The target is 3-dehydroquinate synthase from Tetragenococcus.

Target sequence: MICCSKKIYQNVVFLDQTIVQQQIDEKLLDLQLLIKTGLVSDYSFLQRLFKSFPTRKQLQQSSFIAFVEDAIQLHQHYASIIASYGTTFEKAFYLTENGHLLSAHMKRLLGLLLQLFWNLELNDVTFQIKNFMLWLKKLGYLLELPATLSVGEYLEQVLTLQKEKSMLVLSDIGEIGYRQVADERTVINAIERYQKIISEI

Starting nanobody, numbered sequentially along the chain: QVQLVESGGGLVQAGGSLRLSCAASGSTSNIVSMGWYRQAPGKQRDFLAVINSRGRTNYADSVKGRFTISRDNAKNTAYLQMNSLKVEDTAVYYCAALQLGEDPKDYWGQGTQVTVSS

All structures and outcomes here are computed predictions rather than measurements.

What happens with P to S at position 104, where the binder's CDR3 proline rests against the target's S80 and I81? The replacement is predicted to strengthen binding, and this becomes the working design. Serine keeps the I81 contact and hydrogen-bonds to R179 and, through its backbone, to S80. Removing proline's ring may let the loop settle better.

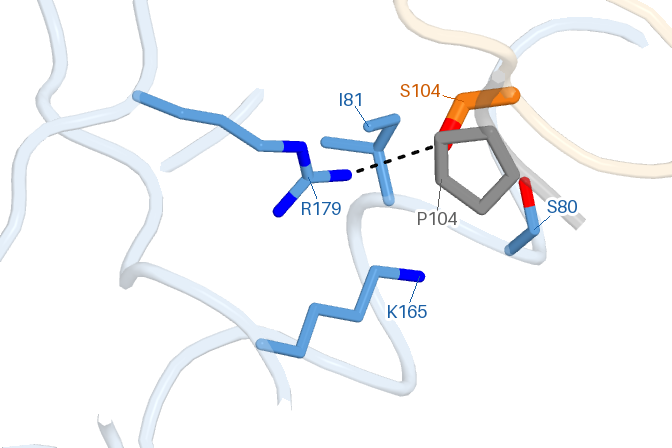
P to S at position 104 near target S80, I81 and R179, with the old side chain gray, the new one orange and target residues blue. These views use one predicted model apiece and draw its polar contacts as dashes; the description keeps to bonds found in a majority of the models.

The binder's S33, in CDR1, hydrogen-bonds to the backbone of target G177. How does S to P at position 33 fare? It is predicted to weaken binding greatly. Proline touches G177 but cannot donate a hydrogen bond, a likely cost beside an exposed target strand. Serine stays.

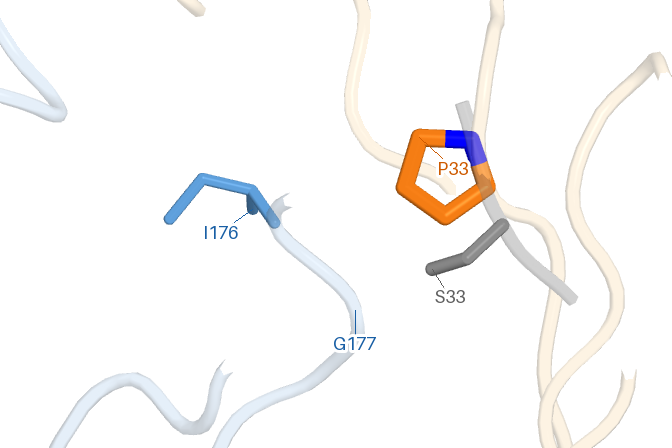
S to P at position 33, beside target I176 and G177.

What about N to Q at position 52, a CDR2 residue hydrogen-bonded to target E175? Predicted binding weakens sharply, so asparagine remains. The longer amide bonds to target S171 instead, and the binder's R54 stops resting against E175, suggesting that reach matters here.

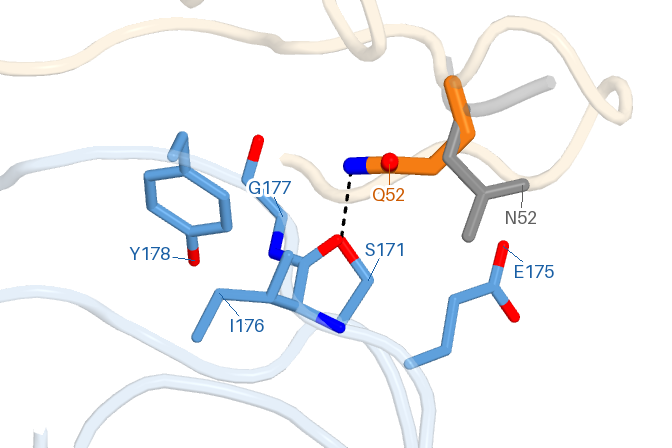
N to Q at position 52, with target S171 and E175.

In CDR1, the binder's V32 lies against target I176. What does V to D at position 32 do? This candidate is predicted to strengthen binding and becomes the working design. Aspartate only grazes I176, while the binder's L98 gains contact with target I81 and its S104 loses the bond to R179. These contacts do not readily explain the gain.

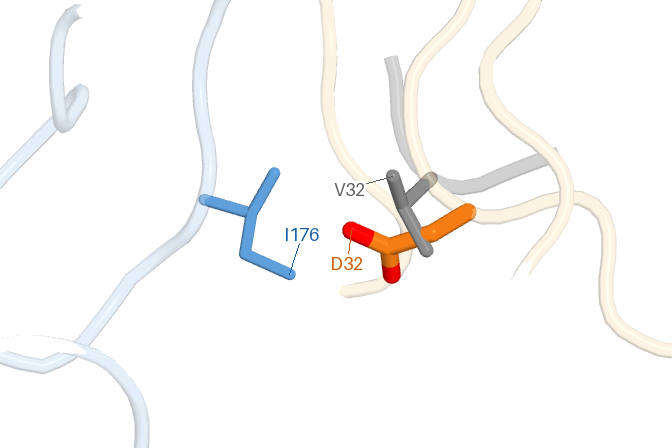
V to D at position 32, next to target I176.

How does the binder respond to L to E at position 100, where its CDR3 leucine touches target Y78, I81 and I176? The replacement is predicted to weaken binding severely and is dropped. Glutamate retains only Y78, probably because a charged group suits this hydrophobic patch poorly.

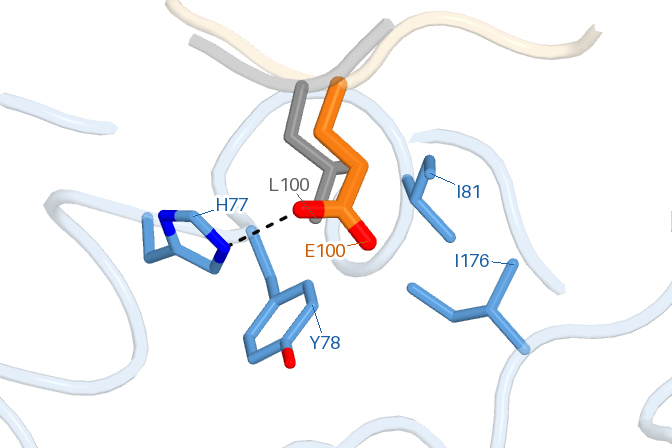
L to E at position 100, among target Y78, I81 and I176.

What follows from N to D at position 58 together with D to Y at position 106? The binder's N58 hydrogen-bonds to target S171 and touches Y178, while its D106 forms a salt bridge with R179. The pair is predicted to weaken binding greatly and is not kept. D58 still touches S171 but bonds to N123 and leaves Y178, and Y106 meets R179 without pairing charges. Either replacement could be responsible.

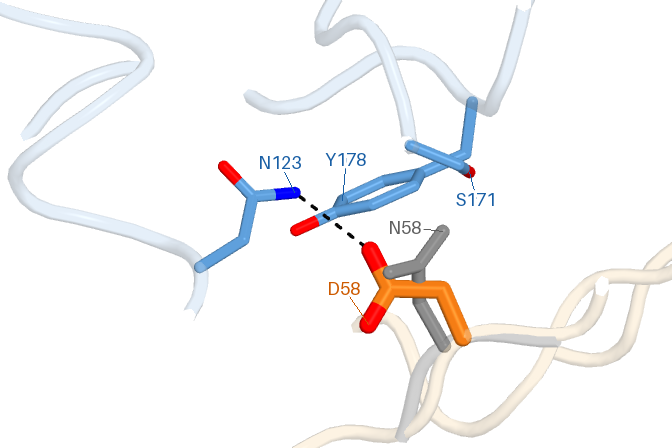
N to D at position 58, with target N123, S171 and Y178.

The binder's S33 bonds to the backbone of target G177, and its N52 to E175 and the I176 backbone. What if S to E at position 33 accompanies N to Y at position 52? Predicted binding is much weaker, and the working design stands. No reliable placement emerges for this candidate. Larger side chains may crowd the target strand, though their effects cannot be separated.

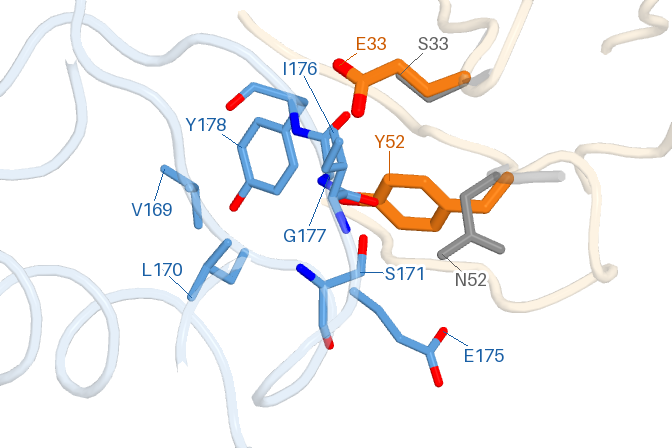
S to E at position 33 and N to Y at position 52, overlaid on the earlier pose near target E175, I176 and G177.

What comes of N to K at position 58 with L to I at position 98? The binder's N58 contacts target S171 and Y178, and its L98 leans on I81. Together they are predicted to strengthen binding, and both enter the working design. K58 lies along N123 and S171 and hydrogen-bonds to the D124 backbone, while I98 meets I176. The binder's G101 also gains a backbone bond with target H77. Lysine's reach and isoleucine's shape may each help, but neither is tested alone.

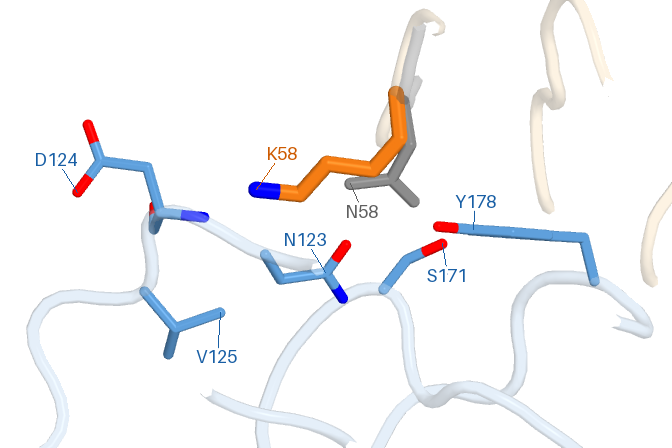
N to K at position 58, with target N123, D124 and S171.

With the binder's I98 against target I176, what is the effect of I to W at position 98? It is predicted to weaken binding drastically, so isoleucine stays. The complex has no trustworthy modelled arrangement, plausibly because tryptophan is too bulky for the space.

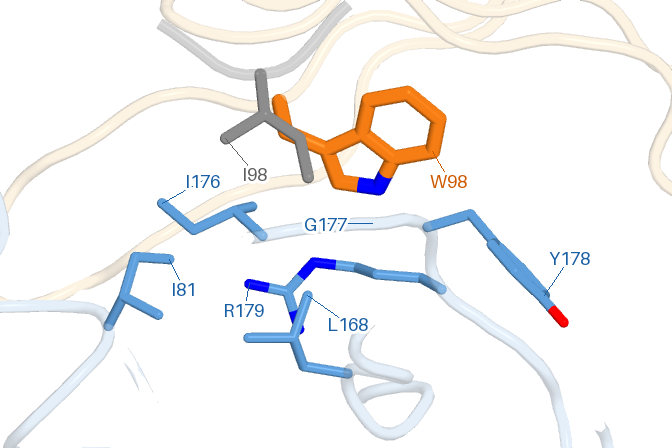
I to W at position 98, near target I81, I176 and R179.

The binder's S104 now hydrogen-bonds to target S80 and touches I81. Where does S to I at position 104 lead? Predicted binding is essentially unchanged, and serine is retained. Isoleucine rests against S80 and I81 and makes a backbone bond to K165, while the binder's R54 shifts toward target Y78. Serine's hydroxyl seems dispensable, so its earlier advantage may come from removing proline.

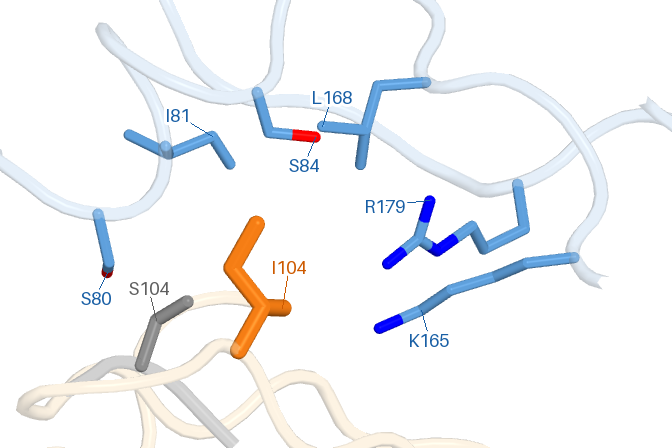
S to I at position 104, with target S80, I81 and K165.

How does D to I at position 32 compare, given that the binder's aspartate now sits against target I176? This candidate is predicted to weaken binding substantially and is set aside. Isoleucine also touches I176, but the binder's N52, R54 and R56 lose contacts with target I176, E175 and S171, respectively. Since valine also trails aspartate, a branched hydrophobic residue here may seat the neighboring loop less well.

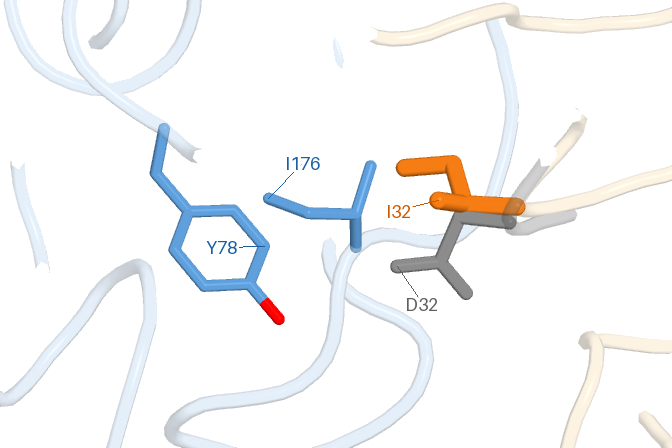
D to I at position 32, near target Y78 and I176.

In CDR2, the binder's R56 lies along target S171 and forms salt bridges with D172 and E175. What does R to Y at position 56 bring? The prediction is for about the same binding, so arginine stays. Tyrosine covers the same residues and hydrogen-bonds to D172, which apparently compensates for the lost charge.

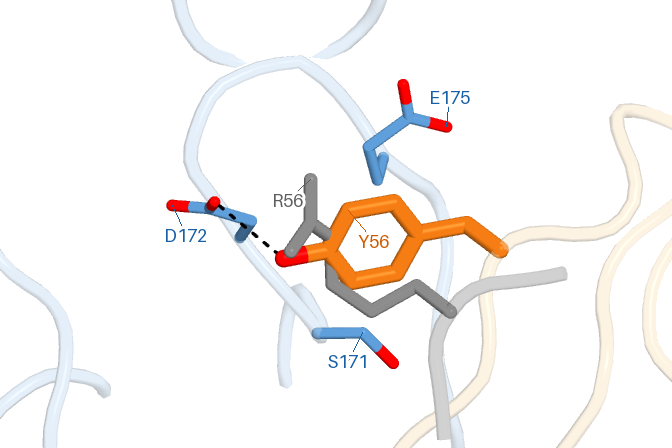
R to Y at position 56, with target S171, D172 and E175.

What about L to D at position 100, where the binder's leucine now touches target Y78? The replacement is predicted to weaken binding and is not adopted. Aspartate contacts H77, Y78 and I81 and hydrogen-bonds to S80 and the backbone from A79 to I81. Those bonds may partly offset the cost of burying a charge, which would explain a milder loss than with glutamate.

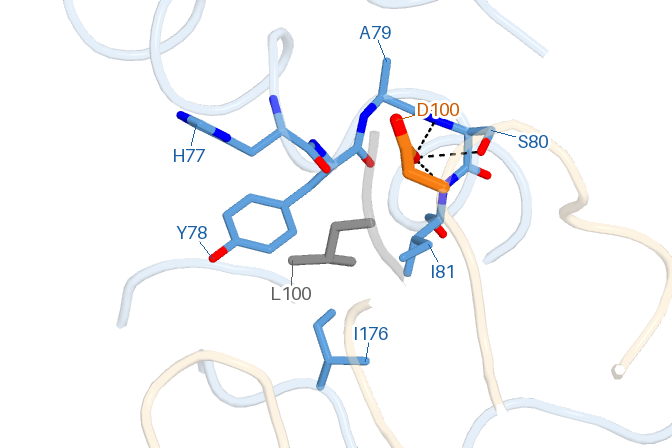
L to D at position 100, beside target H77 through I81.

The binder's E102, in CDR3, shares a backbone hydrogen bond with target M1. What happens with E to L at position 102? Modelled binding holds roughly level, and glutamate is kept. Leucine touches target Q76 and the backbone bond moves to S80, suggesting an adaptable loop tip.

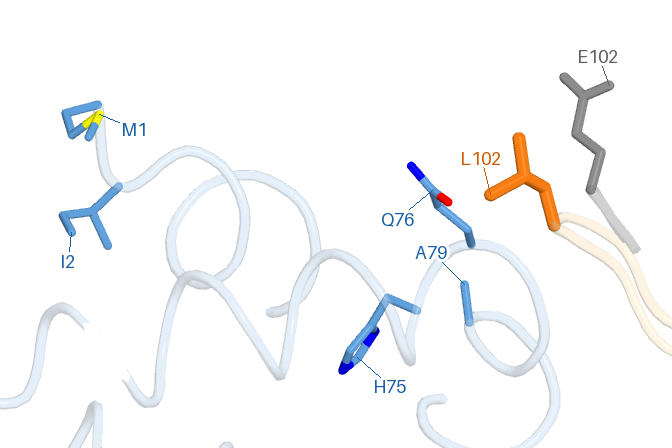
E to L at position 102, near target M1 and Q76.

And E to H at position 102, starting from that same backbone bond to target M1? No real change in binding is predicted, and the working design stands. Histidine only brushes target Q76, A79 and S80, so this side chain probably contributes little.

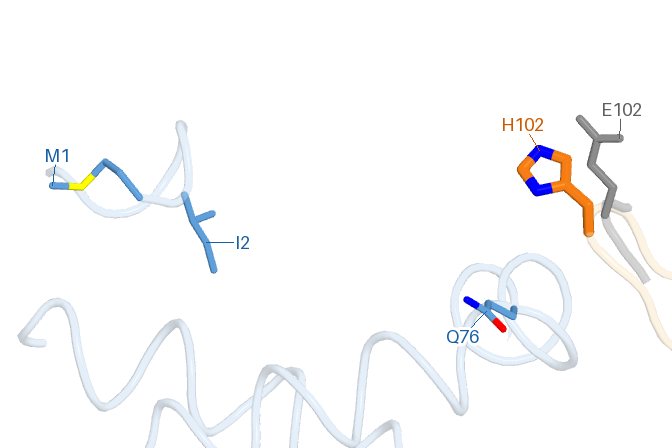
E to H at position 102, near target M1, I2 and Q76.

What results from I to E at position 98 plus S to D at position 104? The binder's I98 touches target I176, and its S104 engages S80 and I81. The combination is predicted to weaken binding markedly and is discarded. Its position on the target is uncertain. New negative charges near hydrophobic residues could be the cause, but neither can be singled out.

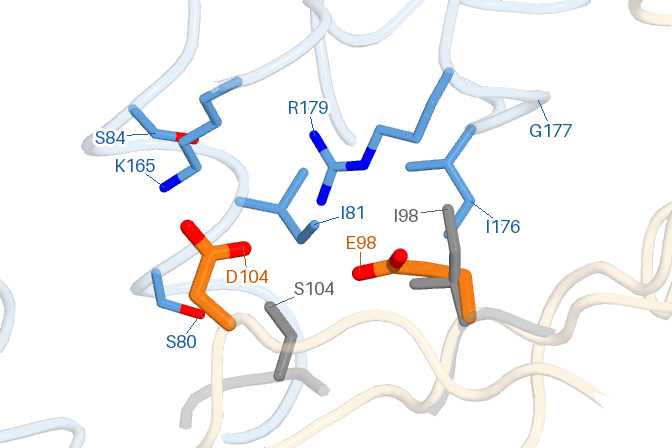
I to E at position 98 and S to D at position 104, overlaid on the earlier pose near target S80, I81 and I176.

The binder's S33 bonds to the target's G177 backbone, while its D103 skims M1 and S80. How do S to I at position 33 and D to F at position 103 fare together? They are predicted to weaken binding greatly, and neither is kept. No dependable pose results. Losing serine's hydroxyl would fit the other losses at position 33, though phenylalanine may also contribute.

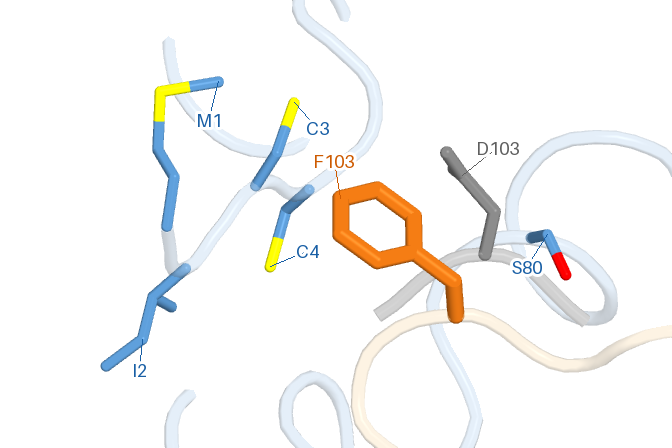
D to F at position 103, near target M1, I2 and S80.

The best design overall carries V to D at position 32, N to K at position 58, L to I at position 98 and P to S at position 104. It is predicted to bind far more strongly than the starting nanobody, with a confidently modelled interface.

Its sequence is: QVQLVESGGGLVQAGGSLRLSCAASGSTSNIDSMGWYRQAPGKQRDFLAVINSRGRTKYADSVKGRFTISRDNAKNTAYLQMNSLKVEDTAVYYCAAIQLGEDSKDYWGQGTQVTVSS

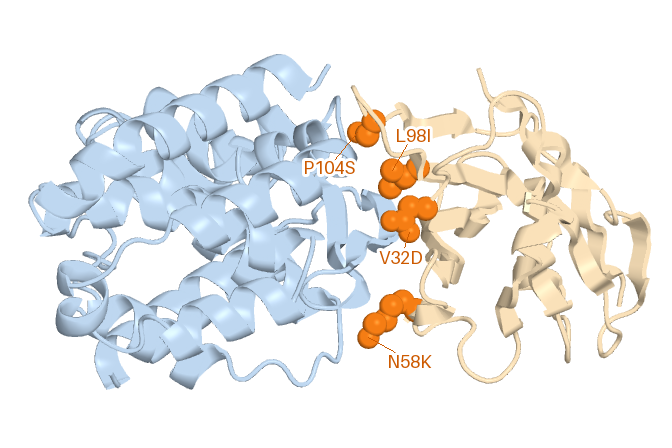
The final complex, with the target pale blue, the binder pale orange and side chains that differ from the start as orange spheres.

Along the target's strand from E175 to R179, the predictions favor compact polar binder residues: S33 and N52 to bond with the backbone, and aspartate over valine or isoleucine at position 32. The binder's Y37, F47 and V50, never varied, also line this strand, and its D106 pairs with target R179. Near target D172 and E175, the binder's R54 and R56 supply positive charge, although tyrosine serves about as well at 56. Its K58, favored together with I98, reaches target N123 and D124.

Target Y78 and I176 appear to prefer medium-sized hydrophobic partners, the binder's L100 and I98. Binder position 104 accepts serine or isoleucine, and 102 is tolerant. The predictions argue against proline at 33 or 104, a longer side chain at 52, tryptophan at 98 and acidic residues at 100, even one that adds hydrogen bonds.